A minibinder against a DUF2188 domain

The binder covered one face of a helix and the neighboring β-strands of a DUF2188 domain-containing protein from Alphaproteobacteria. This surface mixed nonpolar side chains with acidic ones, and carried basic residues toward the end of the helix.

Target sequence: MSRDNLYVEPRQDQWQVRSDNQQGDADLEIFDSKEAAVDAAILSAQNSAKRGRRGHVYVEESNGAFHLEREFEPGRI

Starting binder sequence: SSLNLGPLSPAELAVIRRKADMARDRGNLAVRNRDLKRIEAAISELFELAAQVDKQKLFLMIINRFHRFRRRKEEIQAALASGKGSQ

This is the structural model for those sequences.
Amino acid sequence: MSRDNLYVEPRQDQWQVRSDNQQGDADLEIFDSKEAAVDAAILSAQNSAKRGRRGHVYVEESNGAFHLEREFEPGRI
Amino acid sequence: SSLNLGPLSPAELAVIRRKADMARDRGNLAVRNRDLKRIEAAISELFELAAQVDKQKLFLMIINRFHRFRRRKEEIQAALASGKGSQ
């Protein structure tokens, strides 16, 4: 089953969204707030679900571990 | 397995990128002029452009612009409310 994983992680005073891209082209965009980065990742995962792929958004906690923030299943038929 | 939707062609991506750049330029002018209606138009156009994009990097770049203009709109609205509502 296809899945688009998006990771929201802090970068100094900003927040990066990256994808699980095995070609090494993973760093997608840097946002000026966590709220903006998380919302953007959620929108991207929703777009993946509209296109038939499962979308997951992971957000980095203060201890460096990621938690699953949201998941979106592709629409049925 | 279902066939994956192919990426947009390079030409199609270039058109969307150009439109997003034009919306950014119009939005920046609108922010300078405190023109809330034109800021909202730029926000709406950016959101509609993002919906056409299957490439995550371009999608997120457009959404970043959307968020920045939305924040600038909120800042202008707050400044107007505090400056005008205090009379």

The 87-residue binder met this surface mainly through its third helix, helped by its second helix and the loop between them. Each step mutated the parent sequence, meaning the best binder so far, and was compared with it. All structures and all changes in binding were computational predictions, unconfirmed by experiment.

Step 1 combined L5M, F47M and D54R, and the modelled interface deteriorated sharply. In the binder, loop residues Leu5 and Asp54 had lain against target Arg51, the former only marginally, while Phe47 in the second helix had rested on target Leu43. The variant had no reliable bound structure. Placing an arginine beside another may have caused repulsion, but the mutations could not be judged separately.

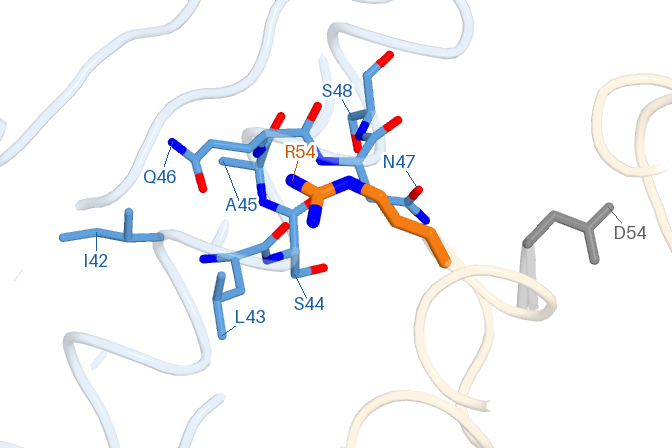
D54R, with the variant overlaid on the parent's pose near target Leu43, Ser44 and Asn47; the old side chain is gray, the new one orange and target residues blue. These views use one predicted model apiece and draw its polar contacts as dashes; the text counts only contacts that most of the models share.

Step 2 introduced L5F, I63P and R70E, giving a far poorer predicted binder that could not be placed with confidence. Binder Ile63, in the third helix, had packed against target Ala40 and Leu43, whereas binder Leu5 and Arg70 had made little or no contact. Proline lacks the backbone NH that a helix needs, so I63P was a plausible cause, though it was not tested alone.

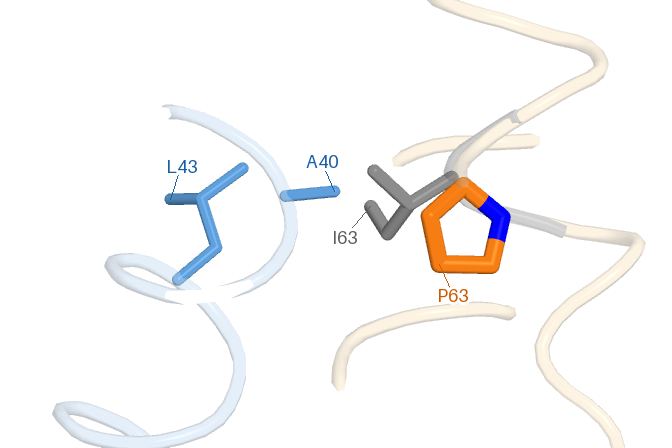
I63P, with the variant overlaid on the parent's pose beside target Ala40 and Leu43.

Step 3 made the single mutation H67F, and the modelled interaction got stronger. In the binder's third helix, His67 had touched target Ala36 and Asp39 and formed a hydrogen bond with the aspartate. Phenylalanine gave up that bond and lay against target Asp39, Ala40 and Leu43, while binder Leu60 gained contact with target Ser44. Covering this largely nonpolar patch with a larger, more hydrophobic ring apparently outweighed the lost bond. H67F entered the parent sequence.

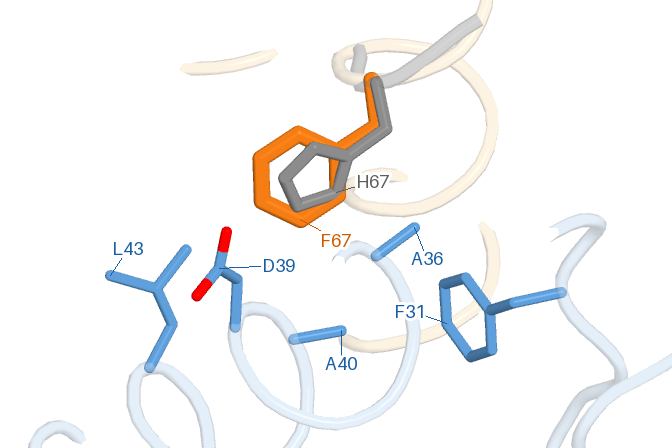
H67F among target Phe31, Ala36, Asp39, Ala40 and Leu43.

With L5M, V53Y and L60G in step 4, the modelled interaction became much weaker, and no dependable pose emerged. The backbones of binder loop residues Leu5 and Val53 had hydrogen-bonded to target Arg51 and Asn47, respectively. Binder Leu60, in the third helix, had bridged the target's strands and helix, touching Val17, Leu28, Ala40 and Ser44. Glycine would empty that space and destabilize a helix, although the loop mutations may also have contributed.

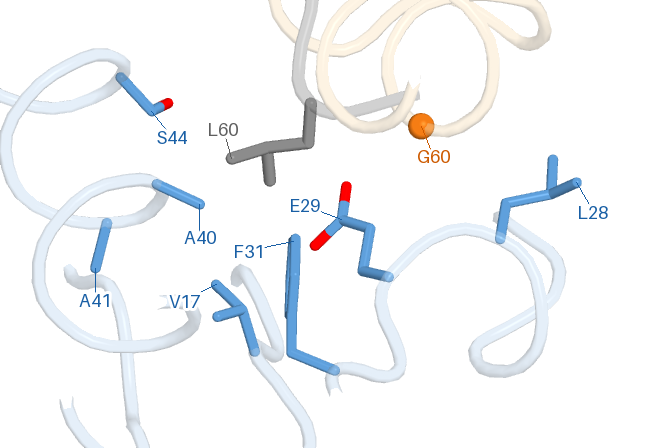
L60G near target Val17, Leu28, Ala40 and Ser44.

In step 5, Q56I produced a better predicted binder. In the binder's third helix, Gln56 had touched target Asp4; isoleucine kept that contact and also reached target Ser19. Binder Phe47 and Lys57 picked up contacts with target Leu43 and Asp27, respectively, while binder Leu60 and Asn64 lost some packing. A branched, less flexible side chain may have sat more snugly on the strands, even among polar neighbors. Q56I was carried forward.

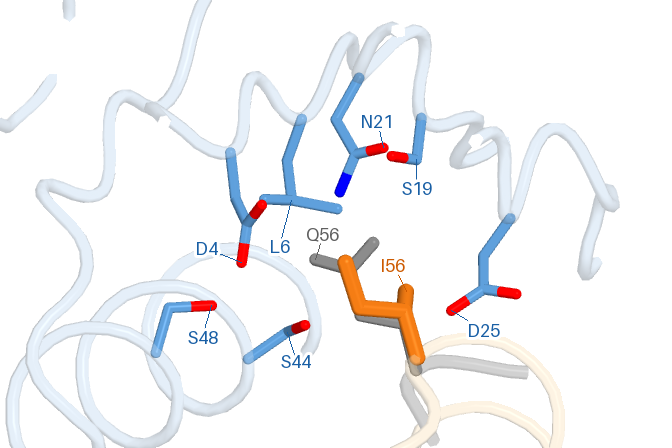
Q56I near target Asp4, Leu6 and Ser19.

Step 6 tested N64D, and the modelled interface deteriorated severely. From the binder's third helix, Asn64 had hydrogen-bonded to target Glu29 and to the backbone of target Ile30. Aspartate still touched target Phe31, but lost both bonds and brought a negative charge close to Glu29. The two side chains are almost identical in shape, so the loss probably came from replacing a neutral hydrogen-bond donor with a charge that the target repelled.

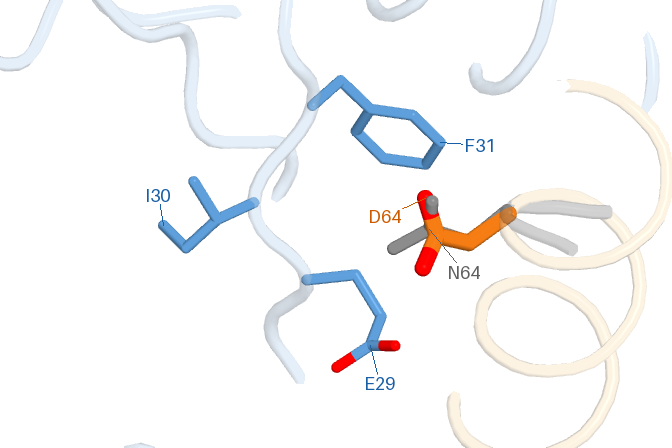
N64D beside target Glu29, Ile30 and Phe31.

F67Y, in step 7, left the modelled interaction about as strong as before. Like phenylalanine, the binder's tyrosine lay against target Asp39, Ala40 and Leu43. It also touched target Ala36, while binder Phe47 lost contact with target Leu43. The shared six-membered ring seemed to be what mattered, with no net benefit from the hydroxyl. The parent sequence kept Phe67.

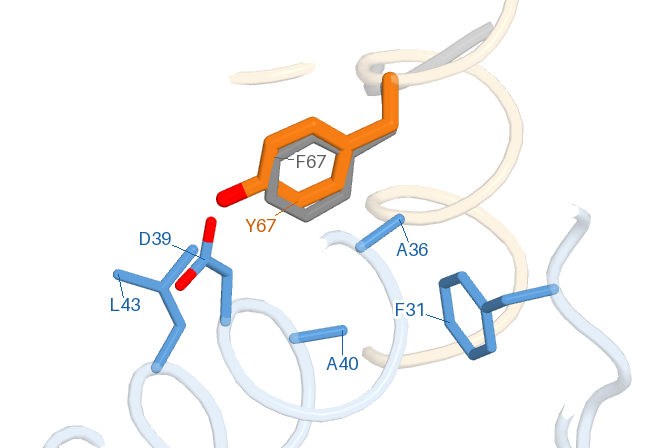
F67Y among target Phe31, Ala36, Asp39, Ala40 and Leu43.

Step 8 brought together A50S, D54I and L60A, and the result was a much poorer predicted binder with no trustworthy placement. Binder Ala50, in the second helix, had made no consistent contact, but binder Asp54 had lain against target Arg51, and binder Leu60 against target Val17, Glu29 and Ala40. Shortening the leucine could have left a cavity, and isoleucine could not offer the arginine an opposite charge. Neither explanation was isolated.

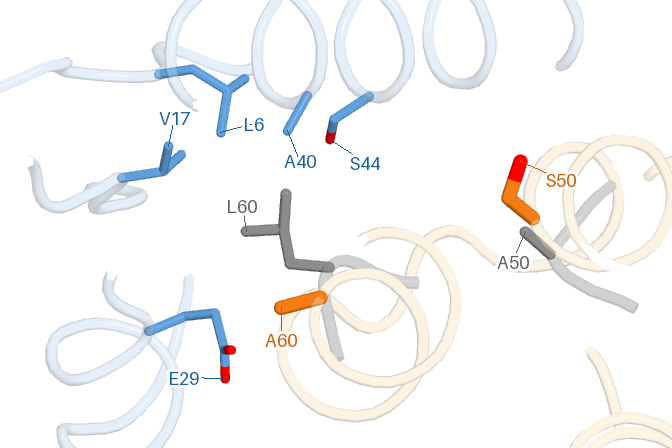
L60A and A50S, with target Val17, Glu29, Ala40 and Ser44.

Step 9 combined I43M, A51F and V53S, and the modelled interface improved. In the binder's second helix, position 43 made no steady contact before or after, whereas Phe51 kept alanine's backbone hydrogen bond to target Arg51 and added packing against target Leu43 and Asn47. Binder Ser53 preserved valine's backbone bonds to target Asn47 and Arg51. Elsewhere, binder Ile63 reached target Phe31, binder Leu60 left target Ala40, and binder Asn64 lost its bond to target Glu29. The new ring's cover of the target helix offered a reasonable explanation, but credit belonged to the group, and all three mutations joined the parent sequence.

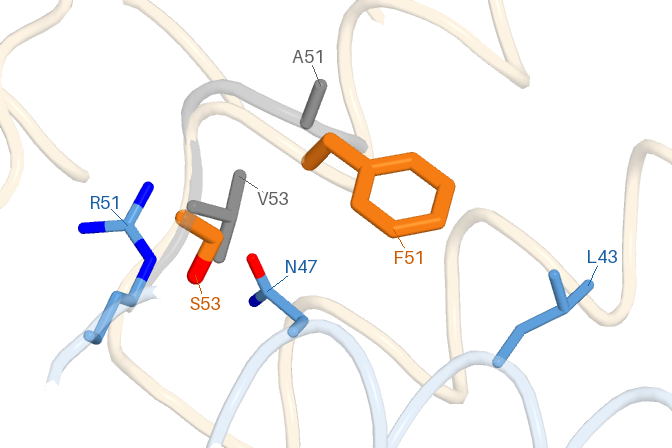
A51F and V53S with target Leu43, Asn47 and Arg51.

In step 10, F47Y made no appreciable difference to the modelled interface. Either ring, projecting from the binder's second helix, rested on target Leu43. The hydroxyl found no hydrogen-bond partner on the target, which may explain its lack of effect. Phe47 stayed.

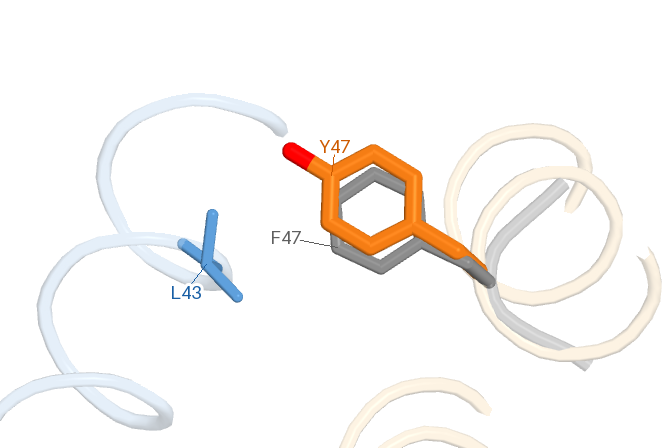
F47Y beside target Leu43.

Step 11, M61H, gave an equally good predicted binder, or nearly so. Methionine and histidine at this third-helix position both only brushed target Glu29, probably too lightly for their different polarity to matter. The mutation was not kept.

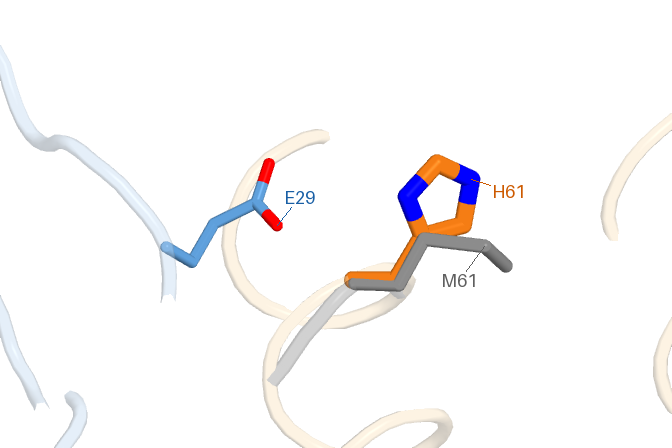
M61H near target Glu29.

After L3V in step 12, the modelled interaction was essentially unchanged. Binder Leu3, in the N-terminal loop, had grazed target Lys50, and the shorter valine did the same. There was apparently little packing to lose, and the parent sequence retained leucine.

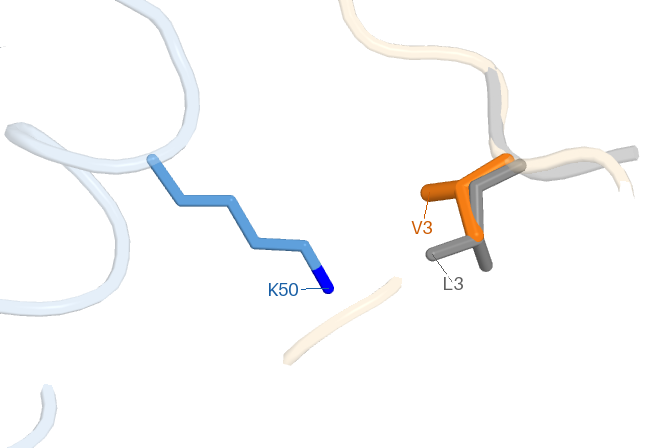
L3V near target Lys50.

Step 13 tried L3P, and the modelled interface again held steady. Even the faint contact with target Lys50 disappeared, suggesting that it contributed little. A loop near a chain end generally accommodates proline more easily than the middle of a helix does. This mutation was also set aside.

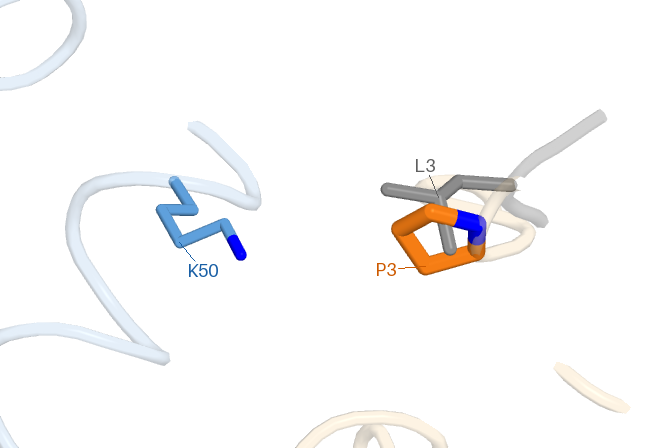
L3P near target Lys50.

L60W, in step 14, made the modelled interaction far weaker. Binder Leu60 had touched target Val17 and Glu29. Tryptophan kept these contacts, spread over target Leu6, Arg18, Ser19, Asp27 and Leu28, and hydrogen-bonded to target Ser44. Binder Ile56 gained contact with target Asp27, and binder Asn64 recovered its bond to target Glu29. However, binder Phe51 and Gln52 lost their backbone bonds to target Arg51, as did binder Ser53 to target Asn47. The bulky ring may have pushed the binder away from the target helix, enlarging one contact at the expense of the overall fit.

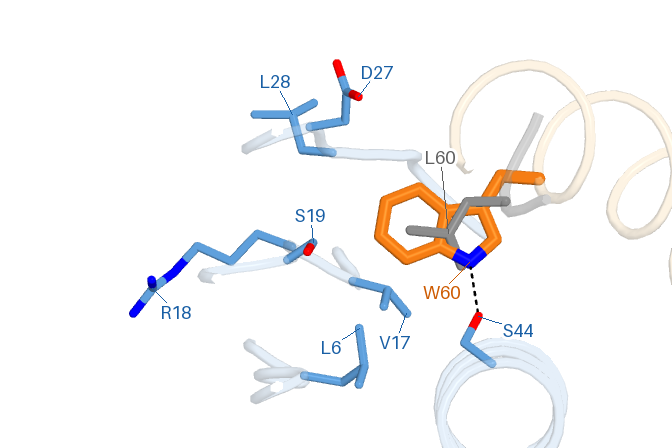
L60W among target Leu6, Val17, Ser19, Asp27 and Ser44.

Step 15 introduced K57R, N64F and R70V into the third helix, and the modelled interface deteriorated greatly. Binder Arg57 formed salt bridges with target Asp25 and Asp27, where lysine had simply touched Asp27. Binder Val70 lost arginine's slight contact with target Asp39. Binder Phe64 lay against target Glu29, Ile30 and Phe31, but could not replace asparagine's bond to the Ile30 backbone, and binder Leu60, Ile63 and Phe67 each lost packing. N64D had removed the same bond, which made position 64 a likely contributor without proving it responsible.

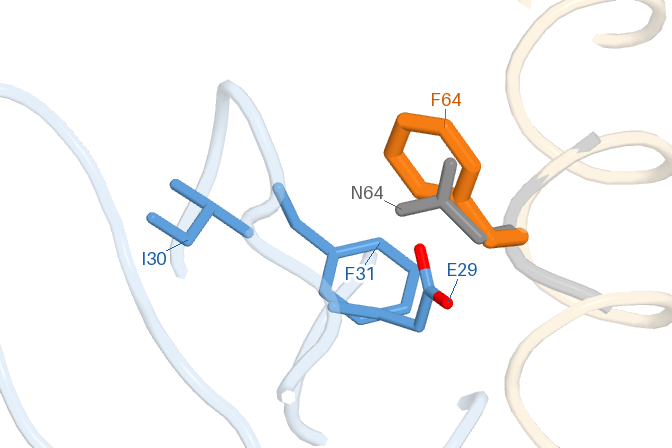
N64F beside target Glu29, Ile30 and Phe31.

Step 16, A50V, yielded a poorer predicted binder. Binder Ala50 had only just reached target Asn47, and valine made no consistent contact. Binder Phe47 and Phe67 both lost their packing on target Leu43, although binder Asn64 regained its bond to target Glu29. Valine is bulkier and less suited to helices than alanine, so it may have acted indirectly by disturbing the second helix. Ala50 was retained.

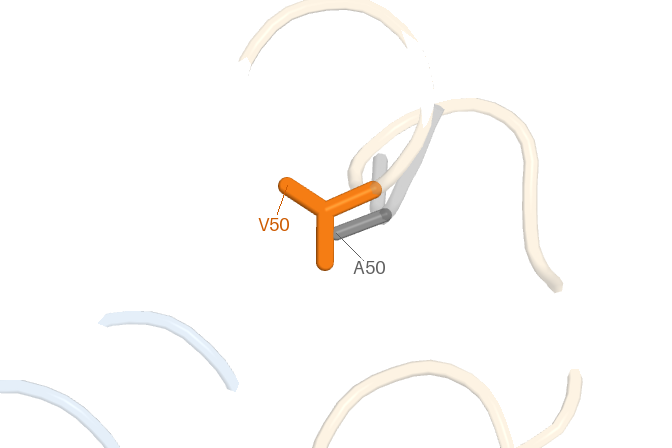
A50V, with no target residue close enough to be drawn.

With R68E in step 17, the modelled interaction neither strengthened nor weakened noticeably. Binder Arg68, in the third helix, had hydrogen-bonded to the backbone of target Ile30; glutamate lost this bond and sat near the like-charged target Asp32. Binder Phe67 left target Phe31, while binder Leu60 regained target Ala40 and binder Asn64 bonded to target Glu29. These shifts may have offset one another, but the contacts did not clearly explain why the charge reversal was tolerated. Arg68 stayed.

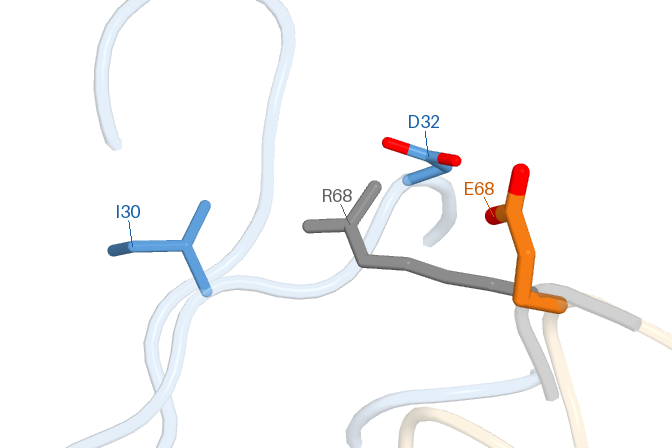
R68E near target Ile30 and Asp32.

The best design was the one from step 9, carrying I43M, A51F, V53S, Q56I and H67F. It was a far better predicted binder than the starting sequence, with a confidently modelled interface.

Final binder sequence: SSLNLGPLSPAELAVIRRKADMARDRGNLAVRNRDLKRIEAAMSELFELAFQSDKIKLFLMIINRFFRFRRRKEEIQAALASGKGSQ

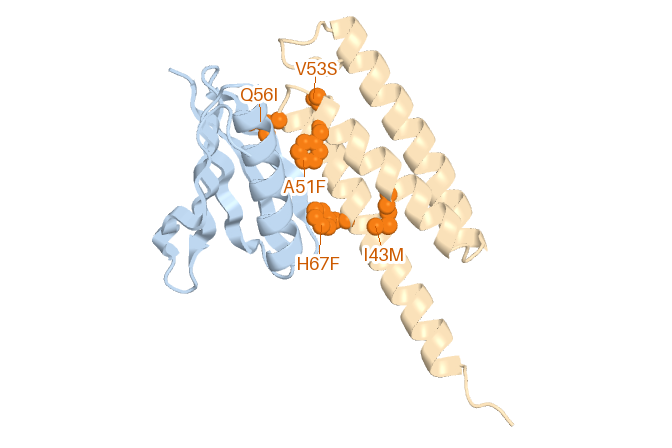
The final complex, with the target pale blue, the binder pale orange and side chains that differ from the start as orange spheres.

Overall, the predictions favored hydrophobic cover of the target helix around Ala40 and Leu43. The binder supplied this through Phe47, Phe51, Phe59, Ile63 and Phe67, with tyrosine an acceptable substitute at 47 or 67. Over the target's strands, they favored medium-sized aliphatic side chains, isoleucine at binder position 56 and leucine at 60. Among polar contacts, they favored a neutral amide at binder position 64 to bond with the backbone of target Ile30. The best design also kept backbone bonds from binder residues 51 to 53 to target Asn47 and Arg51, and a salt bridge from binder Arg71 to target Asp32. Binder positions 3, 61 and 68 tolerated the replacements tried.

The clearest choices to avoid in the binder were tryptophan at 60, aspartate at 64 and, less severely, valine at 50. Glycine or alanine at 60, proline at 63, phenylalanine at 64, and replacements of Leu5 or Asp54 also appeared only in much poorer predicted binders, but always alongside other mutations, so the case against each was less certain.